Reading a nanobody interface on an acyl carrier protein

The target is an acyl carrier protein from an Alphaproteobacteria bacterium, a member of a family that shuttles acyl chains between enzymes.

Target sequence: MSKRRSRHSPGPEAIAKAVSEMLCRVCEQPAVALPGDLPLAEVPNIDSLRLLQAIALLEEQFSIEIEVVALERLQRVRDIVAIISDALPEE

Starting nanobody: EVQLVESGGGLVQAGGSLGLSCSASGLTVSDYDMGWYRQAPGKQREFVARILSLGIVWYADTVKGRFTISRDNAKNTVYLQMNSLKPEDTAVYYCSSRDDSEDTYWGQGTLVTVSS

In silico complex, binder last:
């Protein structure tokens, strides 16, 4: 049985999990899955510094660079997932 | 010493408009996340709007499209323009700030009453 090799980068669920874990970590909250439609303003303890810390740590985890202008549009958890997905190289 | 002083509250008919101001001293409003929260009698304080030090603006879903937060850095003041007011907007409105040491500062609040 031959295995079909698919193009491989983290899937949306893996990225969403990483984002939730990082937001909870920098905000000092229990690790829970955050819904993609959750407004970032409703993440407990979130502020500008913690948001930037989460972004920097996610850049390191995924080996990507996120432009500061992309941060201006962040409203919900899924927006972070989207900018990471867009910054990942396509294979 | 940080001080936040809200003003502009009052009684307004449903469908009307009201502008709130938050004058700050002891901090520079452009360097901090500044926000508005509200508390109706018998309810928990809830988020209304926040303007991040980065310039990003966030709103609660219940006020999006009707309320506008802004700041005037020269006057060290944050504003909340409230349009299309509803009776459920009745609350004491609080200005807030969050500094680098994670302390949250609150003003004394200004009462907004929206009559039907």
């Amino acid at each position: 049985m031959s295995k079909r090799r698919s193009r491989h980068s983290p899937g949306p669920e893996a990225i969403a999990k990483a984002v939730s874990e990082m937001l909870c970590r920098v905000c000092e909250q229990p690790a829970v899955a955050l819904p993609g439609d959750l407004p970032l303003a409703e993440v407990p303890n979130i502020d500008s510094l913690r948001l930037l810390q989460a972004i920097a740590l996610l850049e390191e985890q995924f080996s990507i660079e996120i432009e500061v202008v992309a941060l201006e549009r962040l409203q919900r958890v899924r927006d972070i997932v989207a900018i990471i997905s867009d910054a990942l190289p396509e294979e | 010493e940080v001080q936040l002083v809200e003003s502009g509250g009052g009684l307004v008919q449903a469908g009307g408009s009201l502008g709130l101001s938050c004058s700050a001293s002891g901090l520079t409003v452009s360097d901090y996340d500044m926000g508005w929260y509200r508390q109706a009698p018998g309810k928990q304080r809830e988020f209304v709007a926040r303007i991040l030090s980065l310039g990003i603006v966030w709103y609660a879903d219940t006020v999006k499209g009707r309320f506008t937060i802004s700041r005037d850095n020269a006057k060290n003041t944050v504003y909340l323009q409230m349009n299309s007011l509803k009776p459920e907007d009745t609350a004491v409105y609080y200005c807030s700030s969050r500094d680098d040491s994670e302390d949250t500062y609150w003003g004394q609040g200004t009462l907004v009453t929206v009559s039907s």

The site combines helical residues of the target (Leu40, Ala41, Ser48 to Leu52, Leu71 and Glu72) with loop residues (Ile46, Asp47 and Leu74 to Arg76). Numbering is sequential along each chain and follows no antibody scheme. All structures are computed, and changes in binding express how a prediction model rates each interface, not a measurement. Each design is made from, and compared with, the template: the best sequence so far.

1. Trp58Met sharply reduces predicted binding. In the template, this CDR2 tryptophan lies against the target's Leu40, Ala41, Ile46, Leu51 and Gln75 and hydrogen bonds to the Leu74 backbone. Methionine is hydrophobic but has neither the broad ring nor its NH donor, which may explain why the variant cannot be placed reliably.

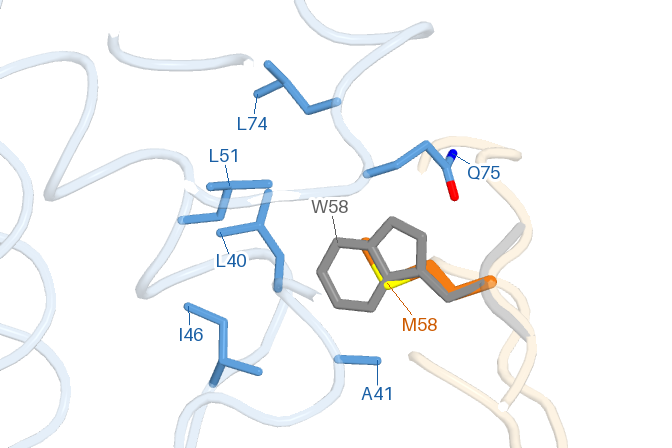
Trp58Met laid onto the template's pose near Leu40, Ile46, Leu51 and Leu74, with the old side chain gray, the new one orange and target residues blue. These views use one predicted model apiece and draw its polar contacts as dashes; a bond that most other predictions lack is treated as absent in the text.

2. With Asp33Tyr, predicted binding is greatly reduced. The CDR1 aspartate rests against the target's Ser48 and hydrogen bonds to both its backbone and its side chain. A long aromatic residue probably cannot reproduce that close polar fit, and the model finds no dependable pose.

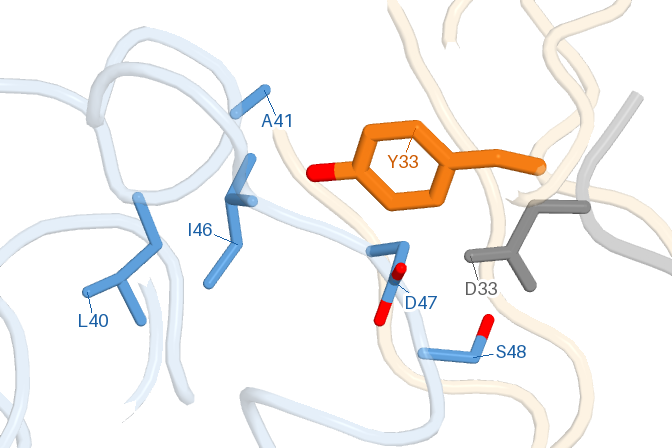
Asp33Tyr near the target's Ile46, Asp47 and Ser48.

3. Leu54Ile + Asp100Thr improves predicted binding. In CDR2, isoleucine touches the target's Ser48 and Leu52, just as leucine does. In CDR3, Asp100 has no consistent partner, whereas threonine, uncharged and bearing a methyl group, meets the target's Leu49. That new contact is a plausible contributor, but neither substitution is tested alone. Both enter the template.

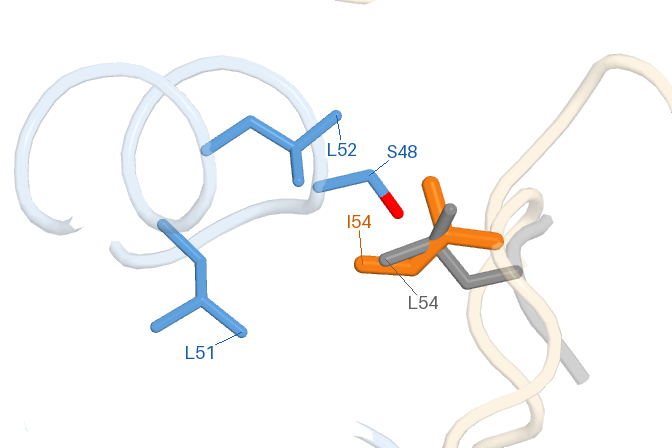
Leu54Ile beside the target's Ser48, Leu51 and Leu52.

4. Predicted binding is much reduced by Trp58Glu. A carboxylate replaces the ring that covers the target's Leu40, Ile46 and Leu51. Charge is costly to bury, and it cannot donate a hydrogen bond to the Leu74 backbone, so the uncertain pose is chemically understandable.

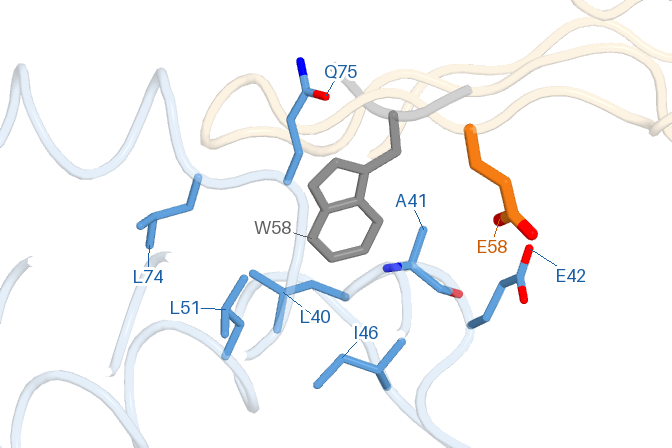
Trp58Glu among the target's Leu40, Ala41, Glu42, Ile46, Leu51, Leu74 and Gln75.

5. Asp33His + Trp58His brings a large reduction in predicted binding. Histidine can hydrogen bond, but it is bulkier than the aspartate at the target's Ser48 and smaller than the tryptophan at Leu40 and Leu51. No reliable complex emerges, and the loss cannot be divided between the substitutions.

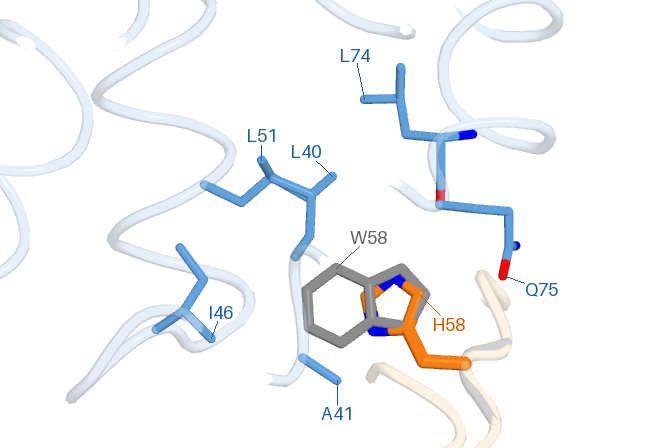
Trp58His laid onto the template's pose, with the target's Leu40, Ile46, Leu51 and Leu74.

6. For Asp33Asn, predicted binding is strongly reduced. Asparagine keeps aspartate's shape but loses its charge and trades an accepting oxygen for a donating NH2. Since even this leaves the pose in doubt, the hydrogen bonds to the target's Ser48 seem to need the carboxylate itself.

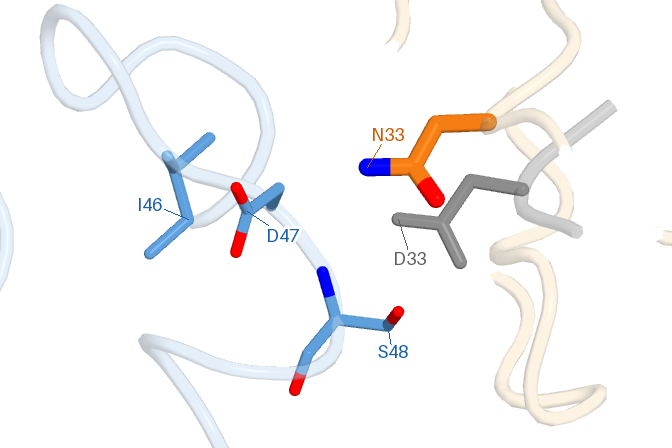
Asp33Asn next to the target's Ile46, Asp47 and Ser48.

7. Trp58Leu reduces predicted binding by a wide margin. Leucine is chemically compatible with the target's Leu40, Ile46 and Leu51, but offers less surface and no hydrogen bond to Leu74. The model cannot settle on a placement, suggesting that hydrophobicity alone is insufficient.

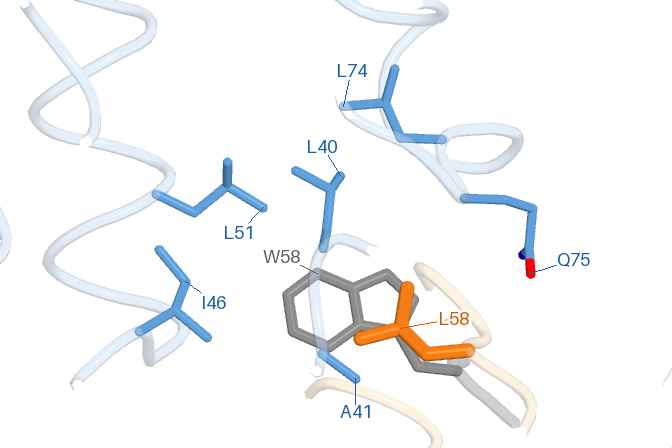
Trp58Leu facing the target's Leu40, Ala41, Ile46, Leu51, Leu74 and Gln75.

8. Trp58Met, now made on the template carrying Ile54 and Thr100, again greatly reduces predicted binding. The pose is as uncertain as in design 1. Those two substitutions apparently cannot compensate for the ring's packing and its bond to the target's Leu74.

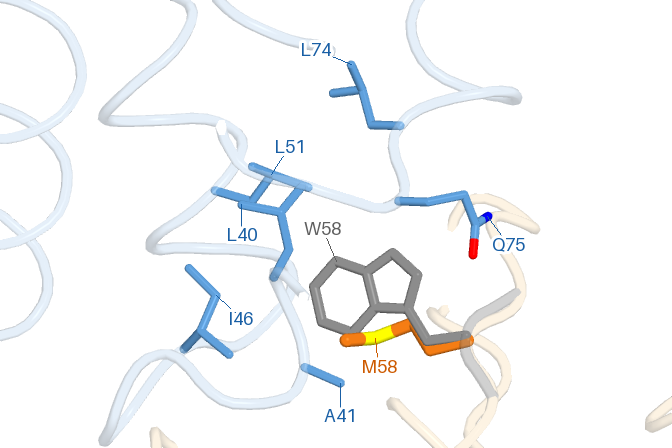
Trp58Met laid onto the updated template's pose, near the target's Leu40, Ile46, Leu51 and Leu74.

9. With Asp99Lys, predicted binding is improved. Old and new side chains alike only graze the target's Asp47, so direct contact does not explain the result. The gains lie with the CDR3 neighbors: Arg98 acquires a hydrogen bond to the target's Ile46 backbone, and Thr100 one to Asp47. Reversing the charge may ease repulsion from Asp47 and let the loop settle. Lys99 joins the template.

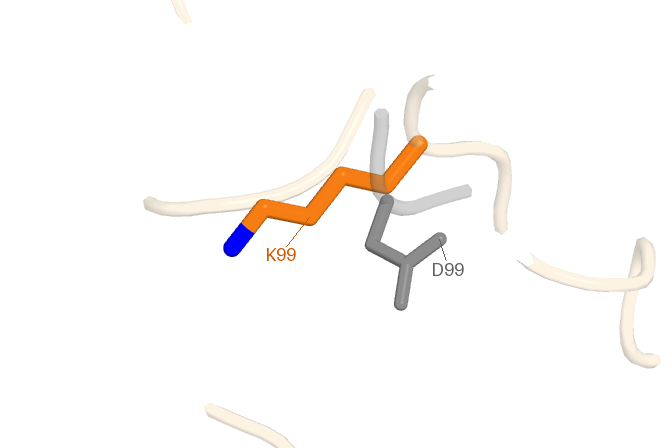
Asp99Lys, with no target residue close enough to be drawn.

10. Asp33Ser leaves predicted binding much reduced. In this template, the aspartate touches the target's Asp47 as well as Ser48 and retains its hydrogen bonds to the latter. Serine is polar but short and neutral, and yields no trustworthy pose. Excess bulk therefore seems not to be the only problem at this position.

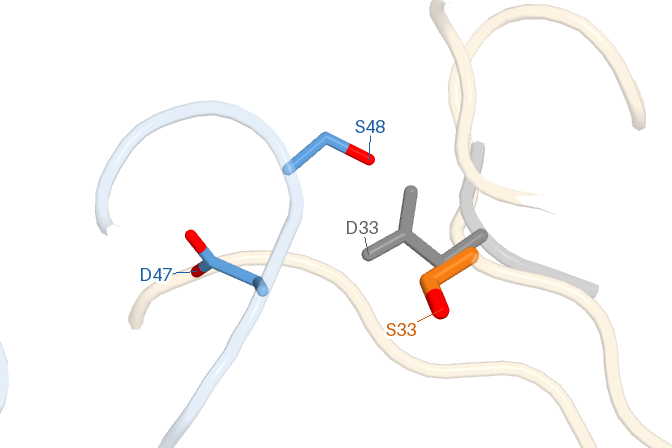
Asp33Ser beside the target's Asp47 and Ser48.

11. Predicted binding is reduced by Thr100Trp. Tryptophan still contacts the target's Leu49, but the bonds to Asp47 from threonine's backbone and side chain disappear, as does the bond from the binder's Arg98 to the Ile46 backbone. The extra hydrophobic surface apparently does not repay the lost polar network.

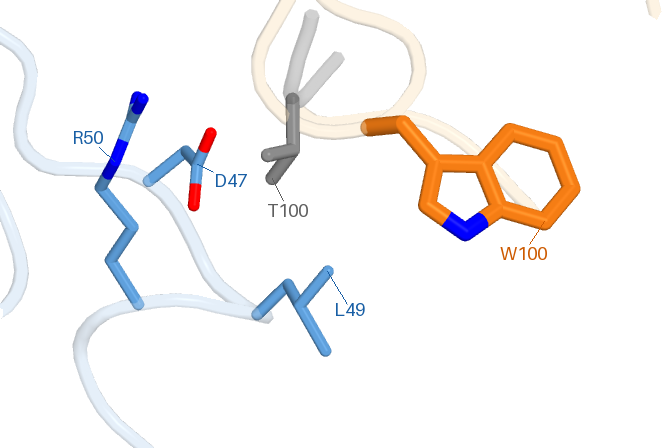
Thr100Trp near the target's Asp47, Leu49 and Arg50.

12. Arg50Val + Ile54Tyr strongly reduces predicted binding. The binder's Arg50, in CDR2, hydrogen bonds to the target's Ala41 backbone in this template, while valine makes no lasting contact. Tyrosine keeps the packing against the target's Ser48 and Leu52 and adds a bond to the Ser48 backbone. Elsewhere, the binder's Ile56 gains contact with Glu72, but Ser53 loses its backbone bond to Ser48. New contacts need not make a better interface, though which substitution costs more is unresolved.

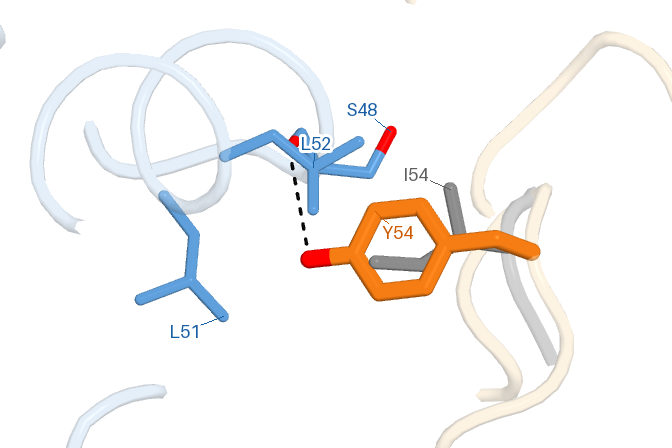
Ile54Tyr with the target's Ser48, Leu51 and Leu52.

13. Arg50Phe reduces predicted binding. Phenylalanine cannot replace the hydrogen bond to the target's Ala41 backbone and finds no stable partner. The binder's Asp33 also now sits near the like charge of the target's Asp47. Arginine may thus serve both as a long donor and as a counterweight to nearby acidic groups.

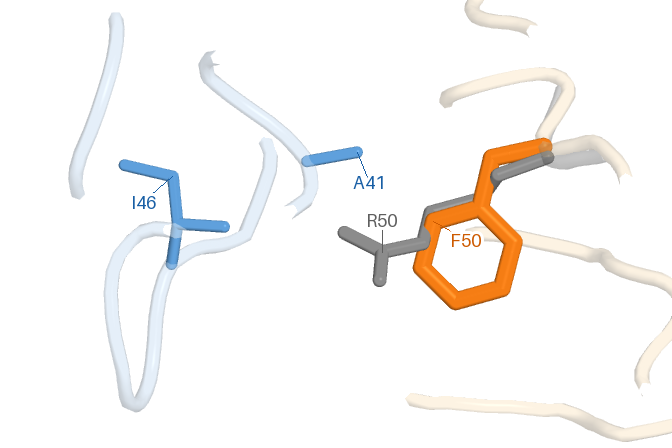
Arg50Phe near the target's Ala41 and Ile46.

14. Under Arg50Asn + Leu52Ile, predicted binding is markedly reduced. Asparagine is a donor but seems too short, merely brushing the target's Ala41. The binder's Leu52 lightly touches the target's Ser48 and Leu51, whereas isoleucine presses against Ser48. Meanwhile, the binder's Ile54 loses contact with Ser48 and Ile56 gains one with Glu72. This suggests a shift in CDR2, attributable to neither substitution alone.

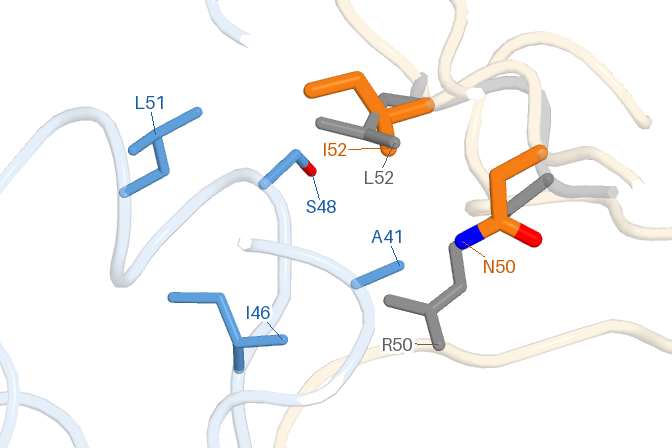
Leu52Ile and Arg50Asn with the target's Ala41, Ile46, Ser48 and Leu51.

15. Asp33Leu + Ile56Phe greatly reduces predicted binding. Leucine has no side-chain group to hydrogen bond with the target's Ser48, and phenylalanine enlarges the CDR2 residue that rests on Leu71. No convincing pose results. Given the earlier substitutions of Asp33, its loss could suffice, so little can be inferred about Phe56.

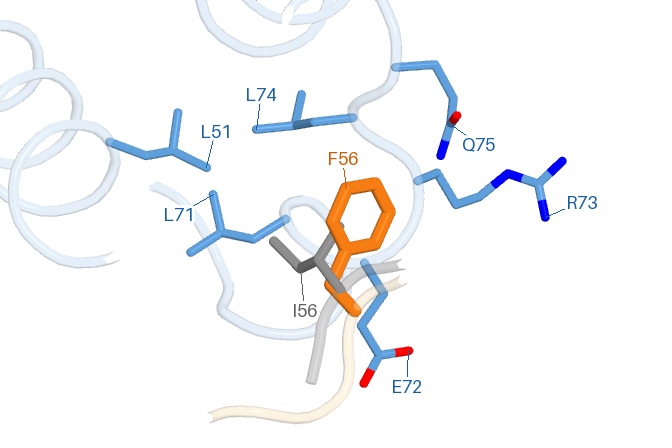
Ile56Phe laid onto the template's pose, near the target's Leu51, Leu71 and Glu72.

16. Predicted binding is sharply reduced with Arg98Leu + Thr100Lys. Leucine loses arginine's bond to the target's Ile46 backbone and only skims Ile46 and Asp47. Lysine gives up threonine's bonds to Asp47 and its contact with Leu49, making just glancing contact with the target's Asp47 and Arg50. Positive charge near Asp47 seems no replacement for well-placed hydrogen bonds, although the two effects cannot be separated.

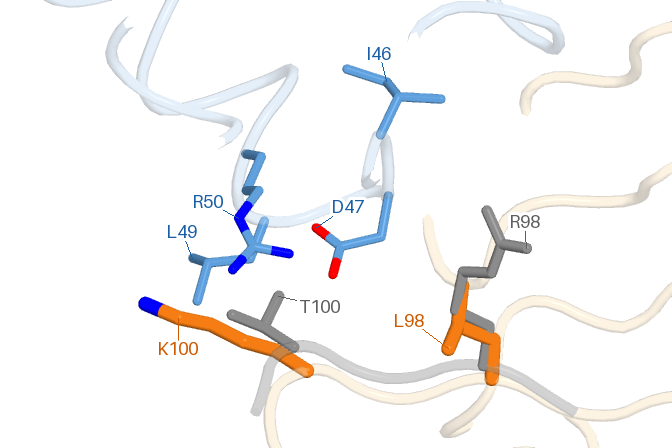
Thr100Lys and Arg98Leu near the target's Ile46, Asp47, Leu49 and Arg50.

The best overall is design 9, carrying Leu54Ile + Asp99Lys + Asp100Thr. Its predicted binding is greatly improved over the start, with moderate confidence in the modelled interface.

Final sequence: EVQLVESGGGLVQAGGSLGLSCSASGLTVSDYDMGWYRQAPGKQREFVARILSIGIVWYADTVKGRFTISRDNAKNTVYLQMNSLKPEDTAVYYCSSRKTSEDTYWGQGTLVTVSS

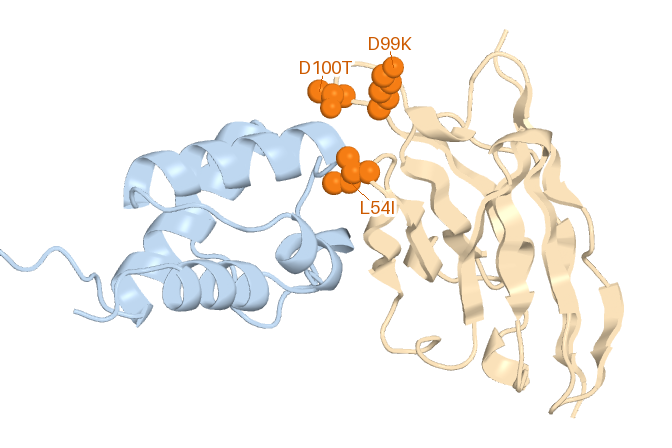
The final complex, with the target pale blue, the binder pale orange and side chains that differ from the start as orange spheres.

The predictions favor two anchors on the binder. Trp58 supplies a broad ring for the target's Leu40, Ile46 and Leu51 and a donor for the Leu74 backbone, while Asp33 supplies a short carboxylate for Ser48. Every replacement tried at either position, even a conservative one, leaves the pose uncertain.

Around these anchors, the predictions favor long, positive donors at binder positions 50 and 98, reaching the target's Ala41 and Ile46 backbones, though Arg98 is never changed alone. Position 99 does better with lysine than aspartate, and position 100 suits a small polar residue that serves both the target's Asp47 and Leu49. The best design also keeps aliphatic side chains at 54 and 56, against the target's Leu52 and Leu71. Its Phe47, Ser53, Val57 and Asp61 engage the target's Ala41, Ser48, Gln75 and Arg76 respectively, but remain untested. What the predictions disfavor is altering either anchor, shortening or neutralizing the binder's Arg50, and trading threonine's hydrogen bonds for bulk at position 100.